Biochemist: An asparagine on a helix of our target, a Sulfolobaceae dehydrogenase, sits in the middle of the site this nanobody is modelled on.

Target: MAGQIDVVQIARLSERERESTMRSLFQQLLALNDDQKLSTLKGLVKEMGEKANDEEYINLCKTNMKLASTLSDDMLKVFLKIRLQASAELPKNIHDRDMNMINRALALVEPSIREKIQRNMPS

Starting nanobody: EVQLLESGGGLVQPGGSLRLSCAASGFTIGTVPMSWVRQAPGKGPEWVSGISARRGKTYYADSVQGRFTISRDNSKNTLYLQMNSLRAEDTAVYYCARAFFFPPGRPPSSSWADSRGQGTLVTVSS

Predicted starting complex, target first:
Amino acid sequence: MAGQIDVVQIARLSERERESTMRSLFQQLLALNDDQKLSTLKGLVKEMGEKANDEEYINLCKTNMKLASTLSDDMLKVFLKIRLQASAELPKNIHDRDMNMINRALALVEPSIREKIQRNMPS
Amino acid sequence: EVQLLESGGGLVQPGGSLRLSCAASGFTIGTVPMSWVRQAPGKGPEWVSGISARRGKTYYADSVQGRFTISRDNSKNTLYLQMNSLRAEDTAVYYCARAFFFPPGRPPSSSWADSRGQGTLVTVSS
């Protein structure tokens, strides 16, 4: 999956096309076991950190937050733990940028999406 | 438009105290985590202290634990940093900053915030 995804090109699509493309890919990601999810997410975050500008990165984060918010609270907690672990395993500069991008995207999404993600973050 | 306006900095002798203020607008303080970050001359930014949304749990860097107290006043939409027992190494520009989460297992980084103010200078000198 990660080797077939050009995540930066997806980030550059219109909002509608980005959401449609990511909906399909998000479902495929959810079907993976946790180790595969972790490995896939590390590759995607690394590519965004190395190749995307801030606008592309934030736009993809916003789309992914909207999609993730459709999960149950239990599923979202597990997903967020793996997503943040993937970021934490990357080099410090990439991890720090990813955290900044996530926080900037959280500032821009609908309040209901923000609240659901915030309440399900690992503590 | 989010604005964060720091004030209360100045010149103080070692052992002295200052209280910094950060007036927030464009959002309701208390609904998001807030932090103080400082940058000493010629150095990178350093996270100093944080306060969580709603419950107001407080966190401090080891370098300031026991000397600094973060607090907020929701009725004034204002964040505070009470700084006691000040030392020369506390000399820095202090910024208040907003972030939406602090992931566990790592010290917070000053770079994670989505927004911060213009800063207020604290100089601790004889």

What meets that asparagine?

Structural biologist: All structures here are predicted, and the binding outcomes are computed from them, not measured. Target N103 hydrogen-bonds to the backbone of F100, F101 and W112 in the binder's CDR3 loop, numbering sequentially along each chain. This design is our first baseline.

Biochemist: Following S111N+D114Q, how does the binder compare with the baseline?

Structural biologist: It is predicted to bind far worse. In the baseline, the backbone of binder S111 hydrogen-bonds to target N100, and binder D114 rests against target N103 and R104. The candidate has no reliable placement. Losing a negative charge beside R104 may matter, but the swaps aren't separated.

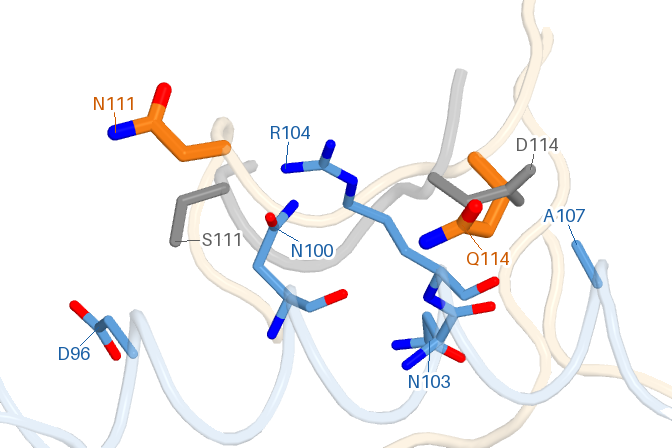
S111N+D114Q near target N100, N103 and R104, with old side chains gray, new ones orange and target residues blue. Each close-up shows one of several predicted models, with close polar atoms joined by dashes; the text counts only contacts that most of the models share.

Biochemist: Would you rate R98K positive, negative or null for affinity?

Structural biologist: Strongly negative, the prediction says. Binder R98, at the start of CDR3, only grazes target A107, yet with lysine no convincing complex forms. The charge is retained, so arginine's shape or hydrogen bonding may support the loop.

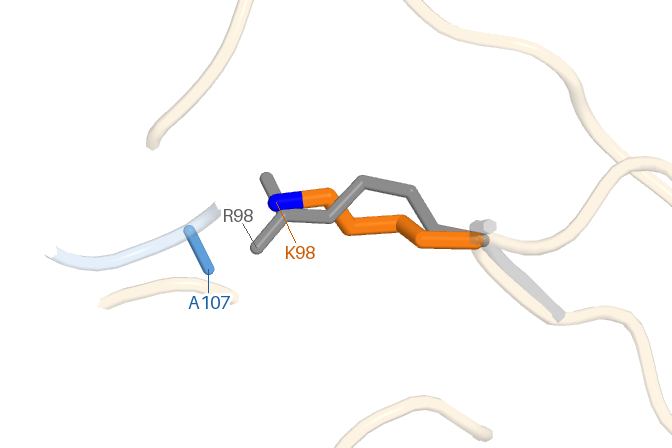
R98K laid onto the baseline pose, beside target A107.

Biochemist: What is the expected outcome of W112P?

Structural biologist: Probably much diminished binding. Binder W112 hydrogen-bonds to target D96 and lies against D96 and M99, while its backbone bonds to N103. Proline has neither the indole ring nor a backbone NH, which could explain why the model can't settle on a pose.

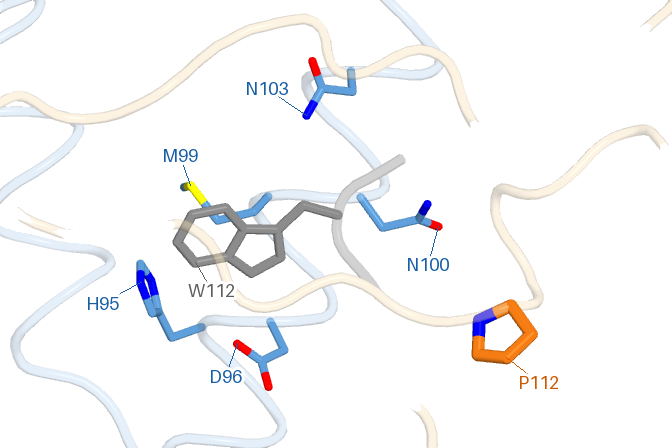
W112P laid onto the baseline pose, near target D96, M99 and N103.

Biochemist: Would A99G outcompete the baseline?

Structural biologist: No, it is predicted to lose badly. Binder A99 just brushes target N103, and the glycine candidate's position is uncertain. So small a contact explains little, though glycine may loosen CDR3.

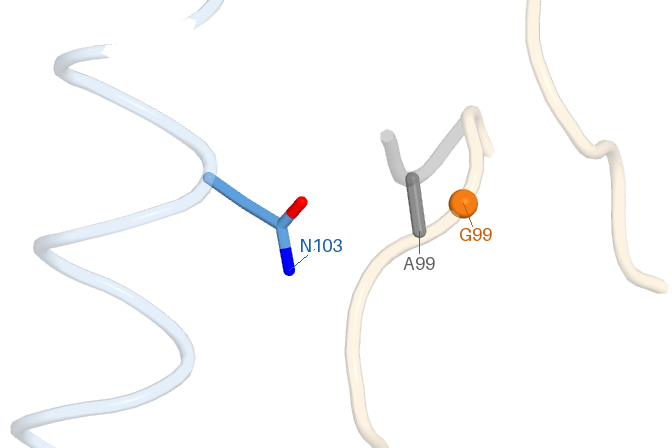
A99G laid onto the baseline pose, beside target N103.

Biochemist: Does R98K+D114L weaken or strengthen the association?

Structural biologist: It weakens it greatly in the model, leaving no dependable pose. Leucine removes the binder's carboxylate beside target R104, but R98K alone is already very damaging, so I can't assign leucine a share.

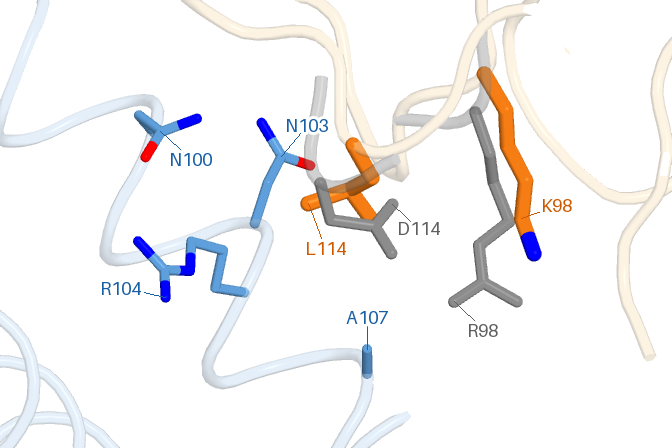
R98K+D114L near target N103, R104 and A107.

Biochemist: Is binding gained or reduced with P103I?

Structural biologist: Predicted binding is sharply reduced. Binder P103 sits against target M99, while the isoleucine candidate can't be placed with confidence. Both side chains are nonpolar, so I suspect the loop needs proline's shape and restricted backbone.

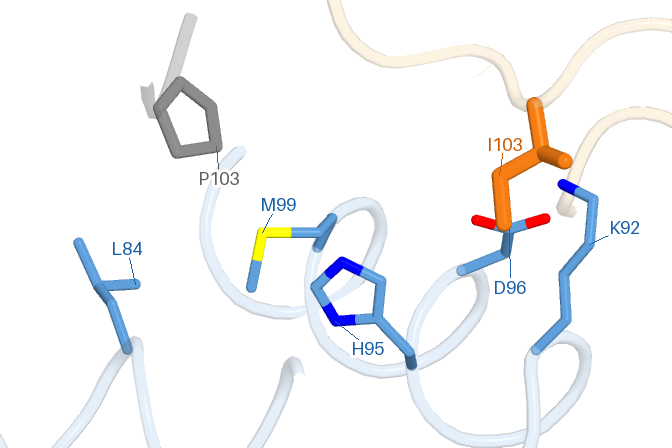
P103I laid onto the baseline pose, near target L84, H95 and M99.

Biochemist: How does F101I+F102V compare with the baseline?

Structural biologist: It is predicted to bind far better, and becomes the baseline. Binder F101 contacts target L84, M99, I102, N103, L106 and M121. I101 keeps M99, I102, L106, M121 and the backbone bond to N103. Binder V102 lightly touches M121, where F102 has no steady contact. Meanwhile binder P103 reaches target L84, and binder W112 reaches target H95. Smaller side chains may let the loop seat better on this hydrophobic patch, though neither swap can take the credit alone.

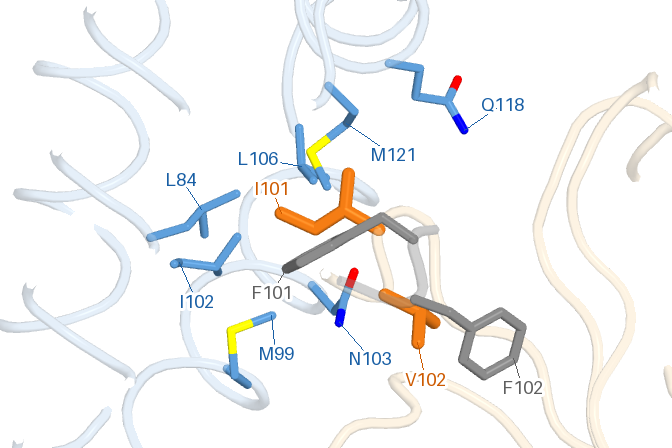
F101I+F102V among target L84, M99, I102, L106 and M121.

Biochemist: Is F100Y positive, negative or null for affinity?

Structural biologist: Negative, most likely, going by the prediction. Binder Y100 keeps the backbone bonds to target N103 and Q118 and still lies against L106, A107 and R114, but loses phenylalanine's packing against Q118. The added hydroxyl may fit this partly nonpolar spot poorly.

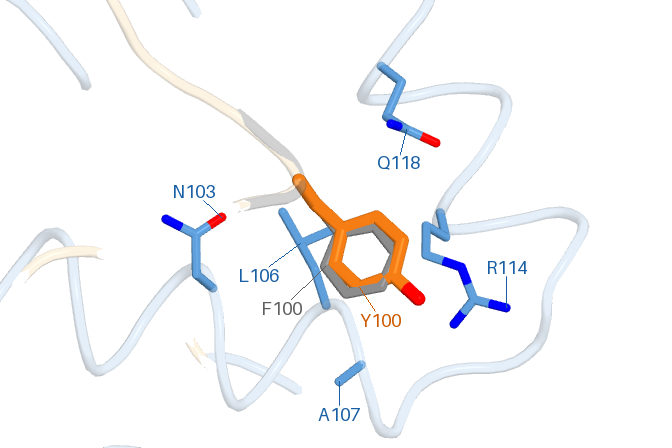
F100Y near target L106, A107, R114 and Q118.

Biochemist: What should we expect from F100Y+I101L?

Structural biologist: Greatly diminished binding is expected, with no trustworthy pose. The drop exceeds that of F100Y alone, suggesting that leucine's branching suits the patch around target M99, I102 and L106 less well than isoleucine's.

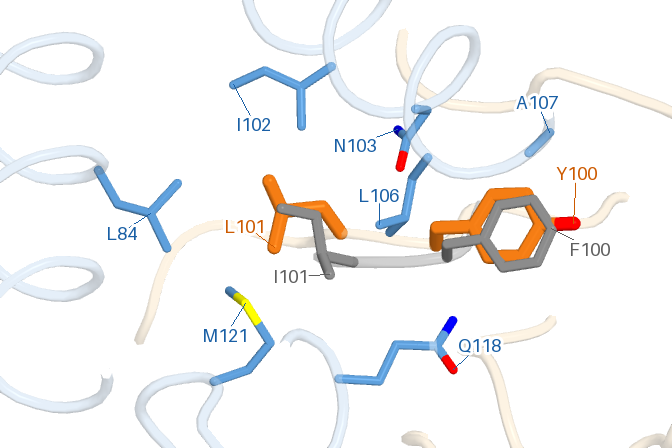
F100Y+I101L near target I102, L106, Q118 and M121.

Biochemist: Would P103L+W112M outcompete the baseline?

Structural biologist: No, the prediction has it losing heavily. Binder P103 covers target L84 and M99, and binder W112 covers H95, D96 and M99. The candidate finds no clear placement. Methionine can't reproduce the indole's hydrogen bond to D96, and leucine frees the backbone, so either could be responsible.

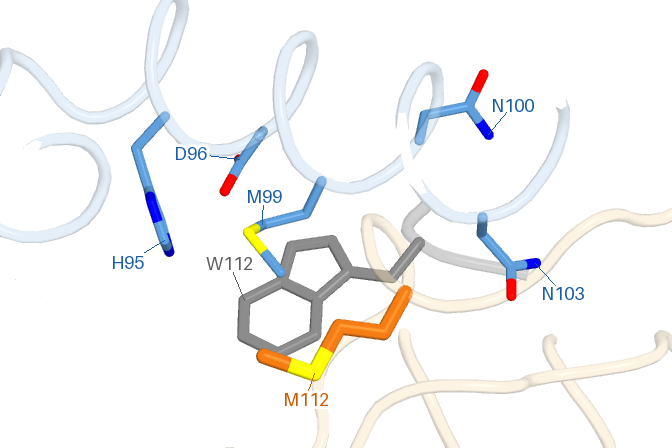
W112M near target H95, D96 and M99.

Biochemist: Does G30S+S110P weaken or strengthen the association?

Structural biologist: It strengthens the modelled association, and both swaps join the baseline. Neither binder position, 30 in CDR1 or 110 in CDR3, steadily touches the target before or after, so contacts don't explain it. Either swap might reduce loop flexibility.

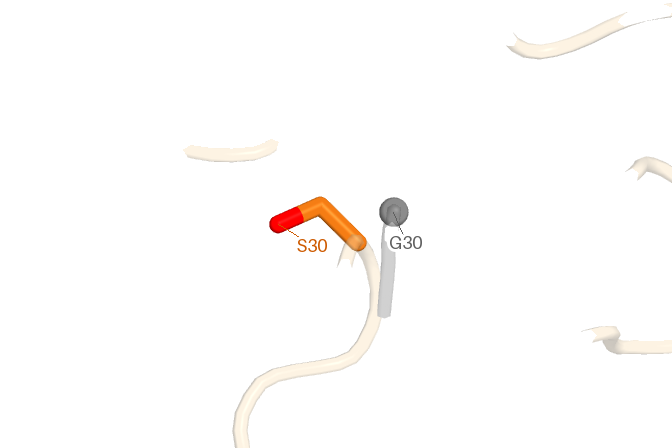
G30S, with no target residue close enough to draw.

Biochemist: Is binding gained or reduced with S111A?

Structural biologist: Neither; it is predicted to be about unchanged, and the baseline keeps serine. Binder A111 adds a contact with target D96 and retains the bond to target N100. That bond uses the binder's backbone, which may be why the hydroxyl is dispensable.

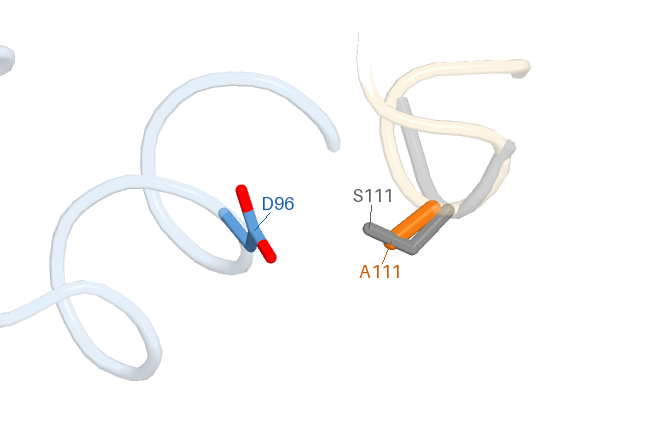
S111A beside target D96.

Biochemist: Following D114Y, how does the binder compare?

Structural biologist: It is predicted to bind far worse. Aspartate fits against target N103 and R104, whereas tyrosine leaves the complex ill defined. Together with the glutamine and leucine candidates, this suggests a preference for a small acidic residue near R104, though only this one changes that position alone.

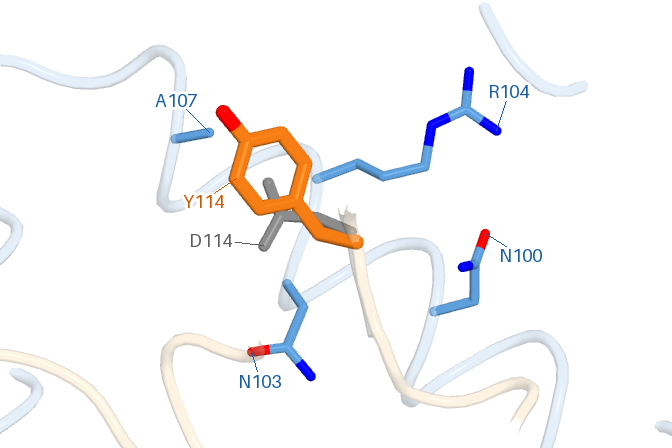
D114Y near target N100, N103 and R104.

Biochemist: How would you rate S109N+W112K for affinity?

Structural biologist: Strongly negative, as computed, with no credible pose. Binder S109 only skims target K92 and D96, so I suspect the lost tryptophan, though the pair can't prove it. Lysine could in principle pair with D96, but offers no broad ring for target H95 and M99.

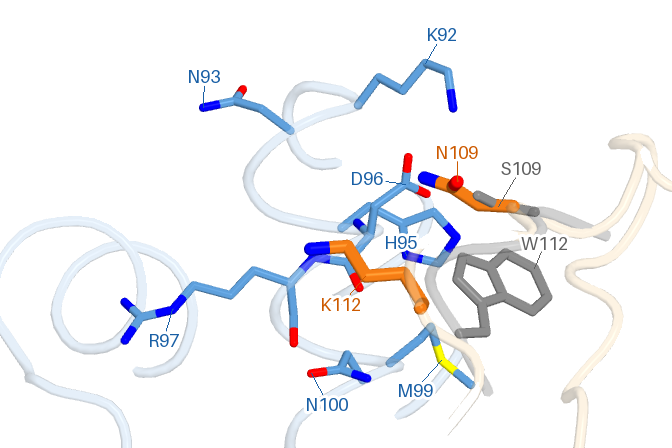
S109N+W112K laid onto the baseline pose, near target K92, H95, D96 and M99.

Biochemist: What is the expected outcome of P33F?

Structural biologist: Improved binding is predicted, and the swap is carried forward. Neither proline nor phenylalanine at this CDR1 position keeps a target contact. The effect may be indirect, perhaps through packing between the binder's loops.

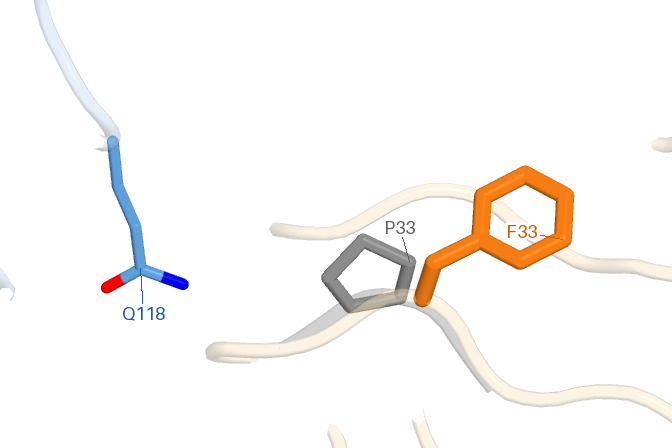
P33F with target Q118.

Biochemist: Would I101L+P103T outcompete the baseline?

Structural biologist: No, it is expected to lose by a wide margin. Binder I101 and P103 together cover target L84, M99, I102, L106 and M121. In the candidate the pose shifts, and neither replacement holds a steady contact. That fits the earlier losses with leucine at 101 or without proline at 103, but doesn't separate them.

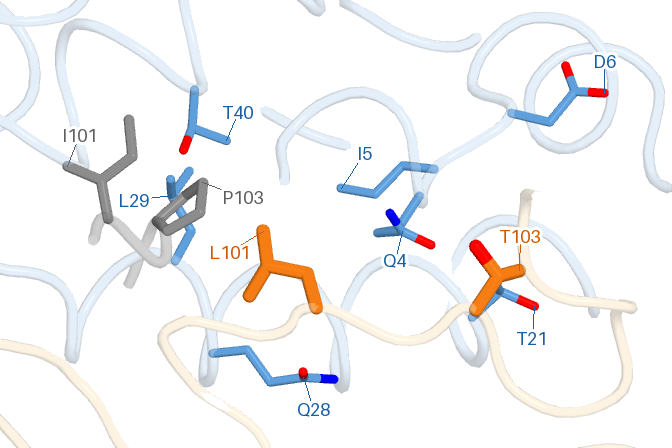
I101L+P103T, with the old binder laid onto the new pose, near target Q4, I5, D6 and Q28.

Biochemist: Which design comes out best overall?

Structural biologist: The one carrying G30S+P33F+F101I+F102V+S110P, predicted to bind far better than the start. Its interface is confidently modelled and is mostly CDR3, with a backbone hydrogen bond from T31 in CDR1 to target Q118.

Final nanobody: EVQLLESGGGLVQPGGSLRLSCAASGFTISTVFMSWVRQAPGKGPEWVSGISARRGKTYYADSVQGRFTISRDNSKNTLYLQMNSLRAEDTAVYYCARAFIVPPGRPPSPSWADSRGQGTLVTVSS

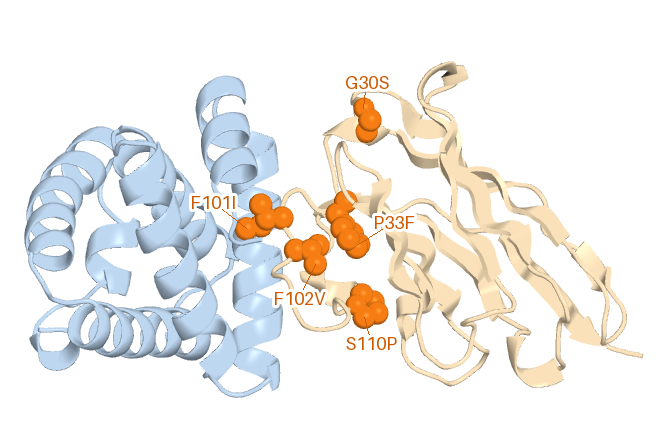
The whole final complex, target pale blue and binder pale orange, with side chains that differ from the start as orange spheres.

Biochemist: So what does this target want from a binder?

Structural biologist: The predictions favor a CDR3 that lays closely fitting nonpolar side chains on the target's helices while its backbone hydrogen-bonds to target N100, N103 and Q118. On the binder, that means phenylalanine at 100, isoleucine at 101 alongside valine at 102, and proline at 103. It also means tryptophan at 112, against target H95, D96 and M99, and aspartate at 114, beside target R104.

Away from the main contacts, they favor keeping binder R98 and A99, and adding F33 and the S30 and P110 pair. Position 111 accepts serine or alanine. They argue against tyrosine at 100 and against replacing P103, W112 or D114. Leucine at 101 also looks unfavorable, though it appears only in pairs. Even conservative swaps can be costly in these predictions, so exact shape seems to matter as much as chemical class.